Tuning a minibinder against a mycobacterial glycosyl transferase

The target is a glycosyl transferase family 28 C-terminal domain-containing protein from Mycobacterium. The site is mostly helical, with aromatic and aliphatic side chains lying among charged ones.

Target sequence: MIFVIMGMEVHPFDRLAHAVDELARTGAVEDDFFVQLGTCKYEPRYARFERFLSFGDLCEQIRRASVVVTHAGAGSALSCIEQGKHPVIVPRRSSLGEHVDEHQLPFAEKLEAGGLATVAREMEELPAAIDATRSMSAPPDALGRARELTEWLETYWQGLGAGRSKGRRGLRALSPRHR

Starting binder, 75 residues: MSKEEEALDAILFLFSAMIVIQGPQSKEYYRKFARQYLKNNGVENTEEMEERIDKMIDMVPSFLEENGLLKEGLL

Co-folded model of the target and the binder:
């Protein structure tokens, strides 16, 4: 199954929803689609979808997927990598009047340069990007340094707020589970 | 935990990942990122939230310098 993540953001990504549904209609790639549709106004006619998933269910679909296609949200891309997947990332485009987060594309491009993601800039690139990533995975320690830095900064931050710190540890807001 | 606290935890991890993957960026880069993150996730950017984010951003360069951790792209 190919899992598609539109995100939980307030801005719809209908262009990707249309492109995915067309691939489902034509059978241009192997495997069926399952779409986390979010706020998209277009509802797929051929791909299966749910609008909203709990974080636990989202992670389960990522784990089950042969390929994950995701919007360019850094949190979504990192969740895929944390689950051992090499995501296909599809950025929004300002030239099409889409609400662009200026940080998303540069970050996605660094992930691609580091071998942790594939960026599909045009919808025509999706079939080839999906096929190329079927056998790719992220190593278990891909985000190990980021987790280490987060823990150090969290301890440092709590020290600065001494006396009222809640003692937060780890990445609960972005969970996947950490050992 | 409140939406505000969850957002701050998420932002801290995202800053850490961006530092490791891209190398350190300007404070304005992180400030713009955090504001956009709050907007995209429907979290109100109150004056108190902005102050907390600014304190978080201000500590990162000091922490990295004090611990000899200023590095560029580490993937």
């Amino acid at each position: 199954m190919i899992f598609v993540i539109m995100g939980m953001e307030v801005h719809p990504f209908d262009r990707l929803a249309h492109a995915v549904d067309e691939l489902a209609r034509t059978g241009a790639v192997e495997d069926d689609f399952f779409v986390q549709l979010g706020t998209c106004k277009y509802e797929p006619r051929y791909a299966r979808f749910e609008r909203f998933l709990s974080f636990g269910d989202l992670c389960e679909q990522i784990r089950r997927a042969s390929v994950v296609v995701t919007h360019a949200g850094a949190g979504s891309a990192l969740s895929c990598i944390e689950q051992g997947k090499h995501p296909v990332i599809v950025p929004r485009r300002s030239s099409l009047g889409e609400h662009v987060d200026e940080h998303q594309l540069p970050f996605a491009e660094k992930l691609e340069a580091g071998g942790l993601a594939t960026v599909a800039r045009e919808m025509e690139e999706l079939p080839a990007a999906i096929d190329a990533t079927r056998s790719m995975s992220a190593p278990p320690d891909a985000l190990g340094r980021a987790r280490e830095l987060t823990e150090w900064l969290e301890t440092y931050w709590q020290g600065l707020g001494a006396g009222r710190s809640k003692g937060r540890r780890g990445l609960r807001a972005l969970s996947p589970r950490h050992r | 935990m409140s939406k505000e606290e969850e957002a701050l935890d998420a932002i801290l991890f995202l800053f850490s990942a961006m530092i490791v993957i891209q190398g350190p960026q300007s404070k304005e880069y992180y400030r713009k990122f955090a504001r956009q993150y709050l907007k995209n996730n429907g979290v109100e950017n109150t004056e108190e939230m902005e102050e907390r984010i600014d304190k978080m951003i201000d500590m990162v360069p000091s922490f990295l310098e004090e611990n000899g951790l200023l590095k560029e792209g580490l993937l």

The binder's first helix lies against the target's Leu143 to Glu154 stretch and reaches its Leu78 and Phe107. The second helix meets target His103, and the third covers target Trp152, Leu153, Tyr156 and Trp157. All structures and changes in binding here are computed, and none has been checked by experiment. Each step edits the parent sequence, meaning the best design so far.

Step 1. Binder Glu5 to Trp and Phe13 to Gln, both in the first helix, rank far worse than the start. The Phe13 ring rests on target Leu143, Ala146 and Arg147, whereas Gln turns to target Leu171 and Arg172, hydrogen bonding to the latter's backbone. Trp5 finds no lasting partner, the binder shifts, and its third helix loses some packing. Losing the ring is a plausible cause, though the edits are not separated.

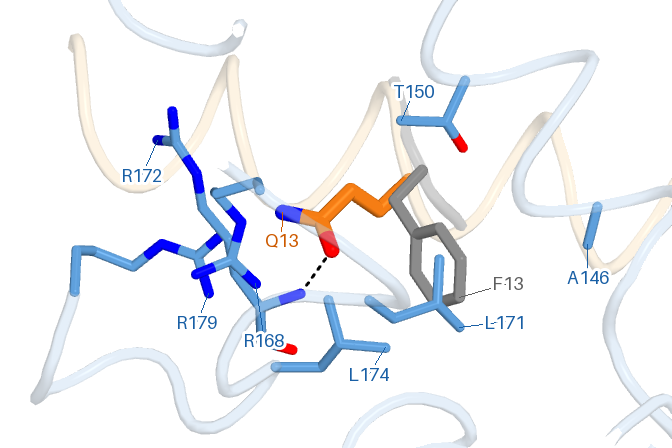
Binder Phe13 to Gln, with the old side chain gray, the new one orange and target residues, including Ala146, Leu171 and Arg172, blue. Throughout, dashed lines are the polar contacts of just the one model drawn; the text counts only contacts that most of the models share.

Step 2. Lys55 to Glu, in the binder's third helix, is computed to be favorable. Both side chains only graze target Trp157, and Glu also brushes target Ala162. Elsewhere, binder Phe63 gains target Leu149 while binder Met59 loses target Leu160. The charge reversal may suit nearby target Arg164, but no salt bridge appears to support that idea. Glu55 is carried forward.

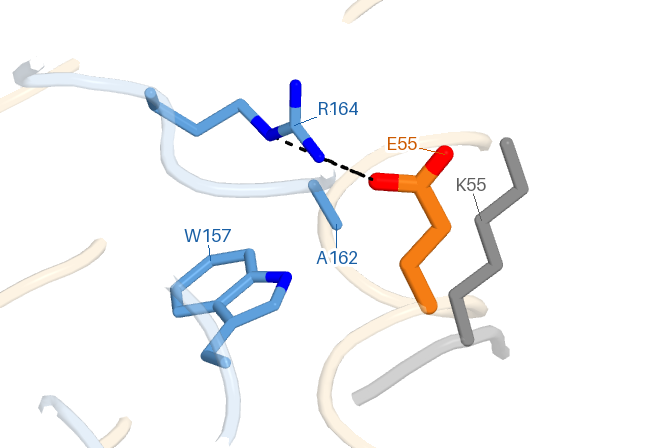
Binder Lys55 to Glu beside target Trp157, Ala162 and Arg164.

Step 3. With Glu6 to Ala and Met56 to Gly, the binder is far less likely to bind, by the model. It cannot be placed reliably, so its new contacts are unknown. In the parent sequence, Glu6 in the first helix has no steady partner, while Met56 lies against target Trp157. Gly is the likelier culprit, since it removes that side chain and tends to destabilize helices.

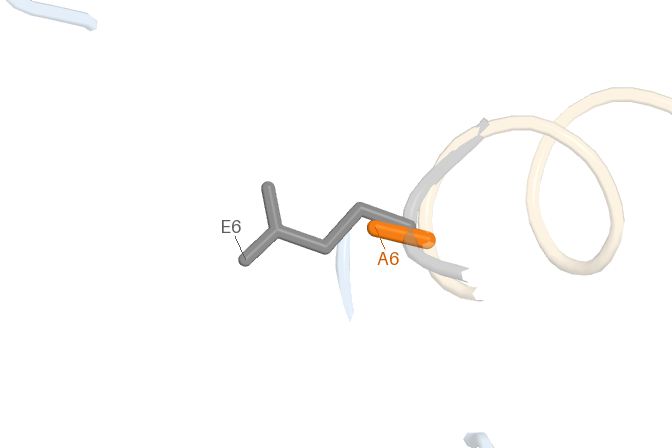
Binder Glu6 to Ala, overlaid on the parent sequence's pose, with no target residue near enough to draw.

Step 4. Binder Leu14 to Gln and Val60 to Ile together rank better. In the first helix, position 14 trades target Ala74 for Leu78. In the third, Ile60 touches target Leu153 more lightly than Val does, despite being larger. Binder Lys32 gains a salt bridge to target Asp101, which may offset binder Met18 leaving target Phe107. Neither edit can be credited alone, and both join the parent sequence.

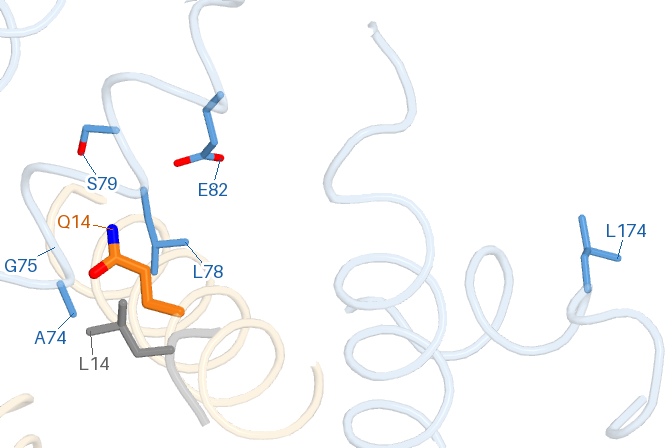
Binder Leu14 to Gln among target Ala74, Gly75, Leu78, Ser79 and Glu82.

Step 5. The modelled interaction gets much weaker with binder Tyr29 to Met and Ile60 to Gln. Locally little changes: position 29, in the second helix, still meets target His103, and position 60 still skims target Leu153. Yet the binder moves, losing contacts with target Leu149 and Trp157 and a hydrogen bond to the backbone of target Thr150. Either the missing aromatic ring or a polar amide beside a leucine could be responsible.

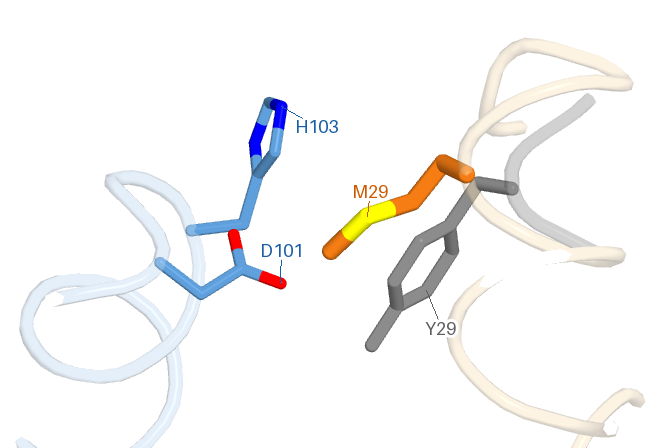
Binder Tyr29 to Met near target Asp101 and His103.

Step 6. Binder Leu12 to His and Asn40 to Trp are predicted to be severely damaging, and no dependable arrangement of the complex emerges. In the parent sequence, Leu12 nestles against target Thr150, Leu153 and Glu154, and Asn40, in the second helix, meets target Met8. A polar ring may fit the leucine's niche poorly, or the bulky Trp may crowd its neighbors.

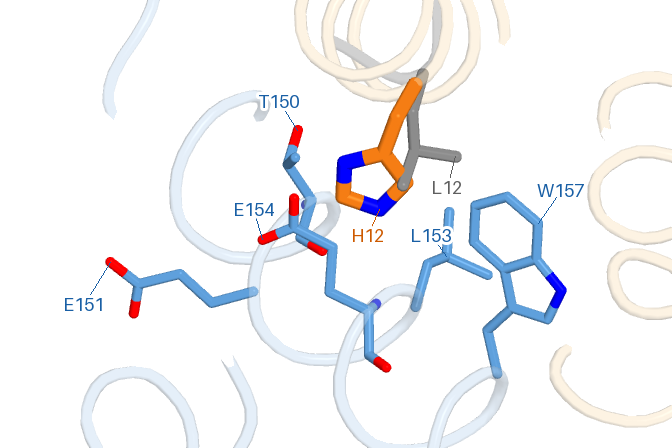
Binder Leu12 to His, overlaid on the parent sequence's pose, near target Thr150, Leu153, Glu154 and Trp157.

Step 7. Binder Glu6 to Lys ranks about the same, and the parent sequence stays. Neither side chain holds a contact with the target. This indifference to a full charge reversal supports the suspicion that Gly56 does the harm in step 3.

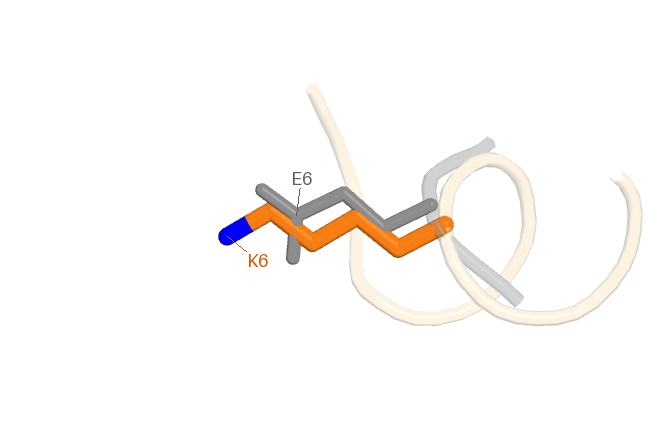
Binder Glu6 to Lys, with no target residue close enough to show.

Step 8. Binder Leu12 to Ser and Phe13 to Met are computed to be highly unfavorable, leaving no trustworthy bound structure. Between them, the original residues cover target Glu82, Leu143, Ala146, Arg147, Thr150, Leu153 and Glu154. Ser is small and polar, and Met lacks the ring's flat face, so the pair probably buries much less of this surface.

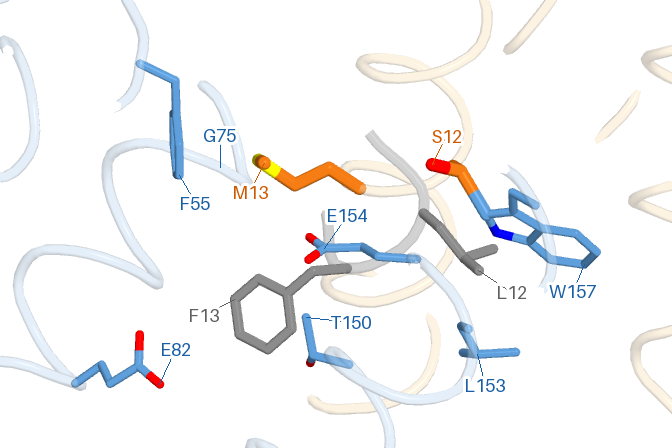
Binder Leu12 to Ser and Phe13 to Met, with target residues including Glu82, Thr150, Leu153 and Glu154.

Step 9. Ser16 to Leu, a single edit in the binder's first helix, ranks far worse. Ser fits against target Ala146, Leu149 and Thr150, hydrogen bonding to both the side chain and backbone of Thr150. Leu reaches target Leu149 and Leu153 but cannot make those bonds, and the binder shifts, losing its salt bridge to target Asp101. This spot appears to need a small side chain, a hydroxyl, or both.

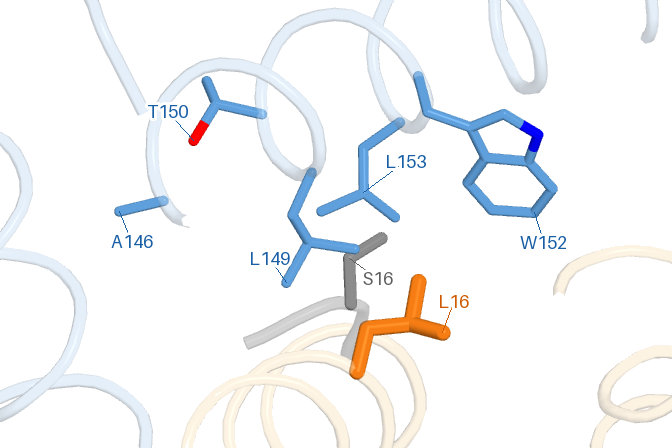
Binder Ser16 to Leu facing target Ala146, Leu149, Thr150 and Leu153.

Step 10. With Pro61 to Phe and Ser62 to Asp in the binder's third helix, the modelled interaction gets stronger. Asp62 settles against target Tyr156, which Ser only brushes. Position 61 has no steady target contact either way, but replacing a proline may improve the helix. Binder Met18 and Ile60 gain packing on target Phe107 and Leu153 respectively, and binder Asp9 no longer sits near the like charge of target Glu154. The salt bridge to target Asp101 and the backbone hydrogen bond to target Thr150 disappear. Both edits are kept, their separate shares unknown.

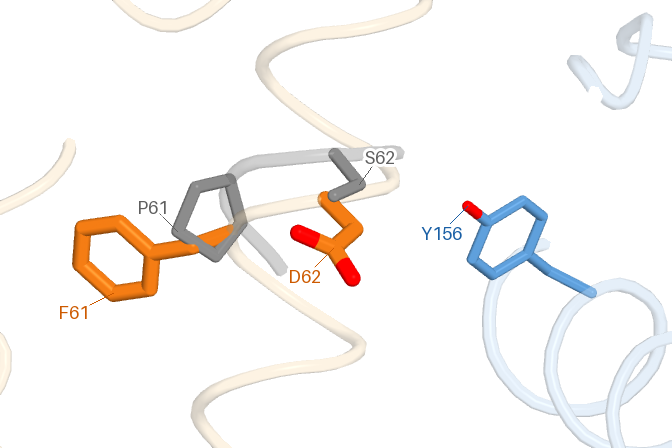
Binder Pro61 to Phe and Ser62 to Asp, with target Tyr156.

Step 11. Binder Asn41 to Phe and Leu75 to Asp are predicted to be tolerated, with no real gain, and are not kept. Position 41, in the second helix, rests on target Phe55 as either amide or ring, so pairing two aromatics brings no evident reward. Position 75, at the binder's tail, has no stable contact in either form.

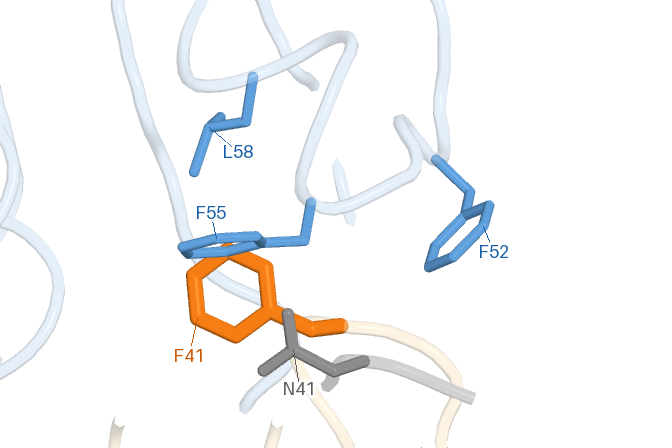
Binder Asn41 to Phe near target Phe52, Phe55 and Leu58.

Step 12. Gln14 to His and Gln25 to Pro make the binder less likely to bind, by the model. His14 keeps the contact with target Leu78, and position 25, in a loop, still grazes target His103. The cost may be indirect: binder Met18 loses target Ala74 and Phe107, and binder Asp9 again approaches the negative charge of target Glu154.

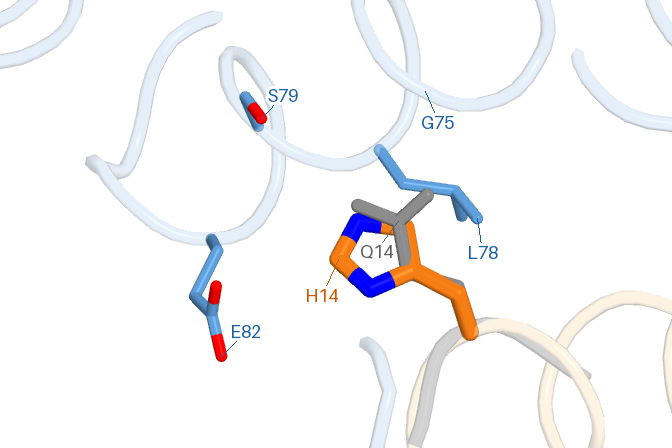
Binder Gln14 to His beside target Gly75, Leu78, Ser79 and Glu82.

Step 13. Phe33 to Glu and Asn40 to Ser, in the binder's second helix, leave the ranking essentially unchanged and are not adopted. The ring's packing on target Ala74 and Gly75 gives way to light contact with target Ala74, His103 and Gln104, while position 40 stays at the fringe of target Met8. Binder Ile21 gains target Lys110, which may compensate, or the ring may simply contribute little.

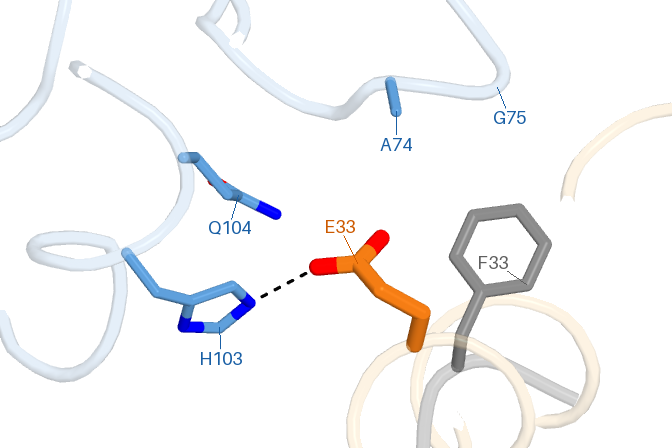
Binder Phe33 to Glu near target Ala74, Gly75, His103 and Gln104.

Step 14. Binder Ala17 to Met and Tyr37 to Met are computed to be unfavorable. From the first helix, Met17 keeps target Leu78 and adds Leu143 and Ala146, but binder Met18 loses target Ala74 and binder Val20 loses target Leu149. In the second helix, Met37 gives up a faint contact with target Phe55. The longer side chain at 17 may prop its neighbors away, although losing Tyr37 could also matter.

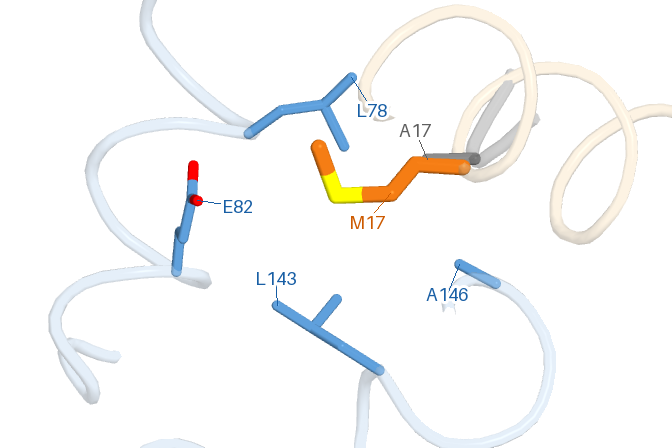
Binder Ala17 to Met among target Leu78, Glu82, Leu143 and Ala146.

Step 15. Binder Phe33 to Tyr and Tyr37 to Val rank worse. Tyr33 sits more loosely on target Ala74 and Gly75, Val37 has no steady contact with target Phe55, and the binder shifts. Since position 33 accepts a more drastic change in step 13, suspicion falls on Val37, a branched residue poorly suited to helices, though the edits are not tested apart.

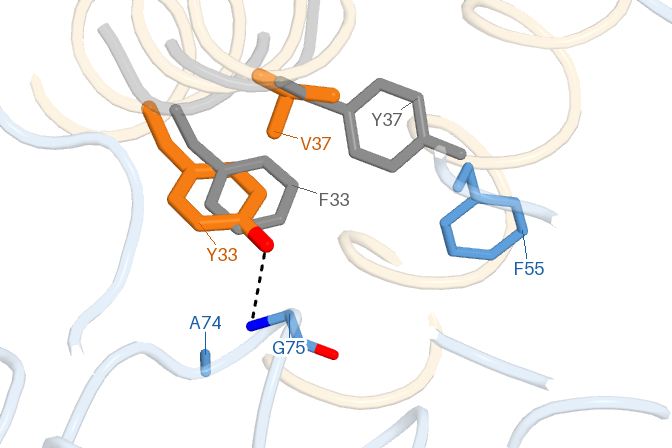
Binder Phe33 to Tyr and Tyr37 to Val, with target Phe55, Ala74 and Gly75.

Step 16. Ile21 to Ala and Gln22 to Tyr, late in the binder's first helix, are predicted to be very damaging. Ala21 keeps target Phe107 but loses Leu111, while Tyr22 spreads from target Phe107 onto Ala74 and His103. The binder repositions, drawing its Leu12 off target Thr150 and its Phe13 off target Glu82 and Leu143. Both find new partners, which apparently do not make up for the old ones.

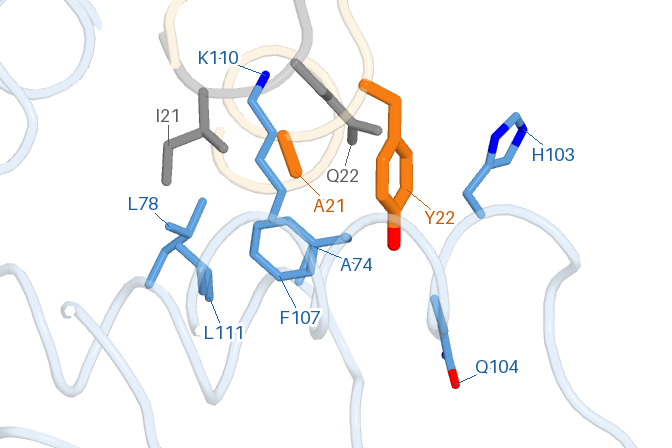
Binder Ile21 to Ala and Gln22 to Tyr, with target residues including Ala74, His103, Phe107 and Leu111.

The best design is the one from step 10, carrying Leu14 to Gln, Lys55 to Glu, Val60 to Ile, Pro61 to Phe and Ser62 to Asp. It ranks far better than the start, and its interface is predicted with confidence.

Final binder: MSKEEEALDAILFQFSAMIVIQGPQSKEYYRKFARQYLKNNGVENTEEMEERIDEMIDMIFDFLEENGLLKEGLL

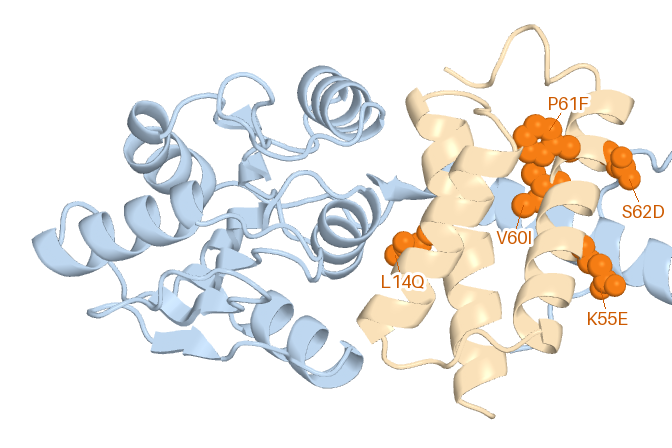
The final complex, with the target pale blue, the binder pale orange and side chains that differ from the start as orange spheres.

The predictions favor a binder whose first helix fits closely: Leu12 and an aromatic Phe13 along the target's Leu143 to Glu154 stretch, a small Ser16 hydrogen bonding to target Thr150, and Gln14 and a compact Ala17 against target Leu78. Binder Met18, Ile21 and Gln22 gather around target Phe107. Among these positions only Ser16 is tested alone, so the other preferences rest on paired edits or on contacts.

On the third helix, they favor hydrophobic binder Met59, Ile60 and Phe63 over target Leu153 and its aromatic neighbors, with binder Asp62 and Glu66 beside target Tyr156. Every predicted gain includes an edit to this helix, which does best with Glu55 and with Phe replacing Pro61. The designs to avoid, by the model, put bulk at binder position 16, polar residues at 12 or 13, or Gly at 56, and more tentatively replace Tyr29, Tyr37 or the Ile21 and Gln22 pair. Extra contacts are not expected to help when they move the first helix out of place.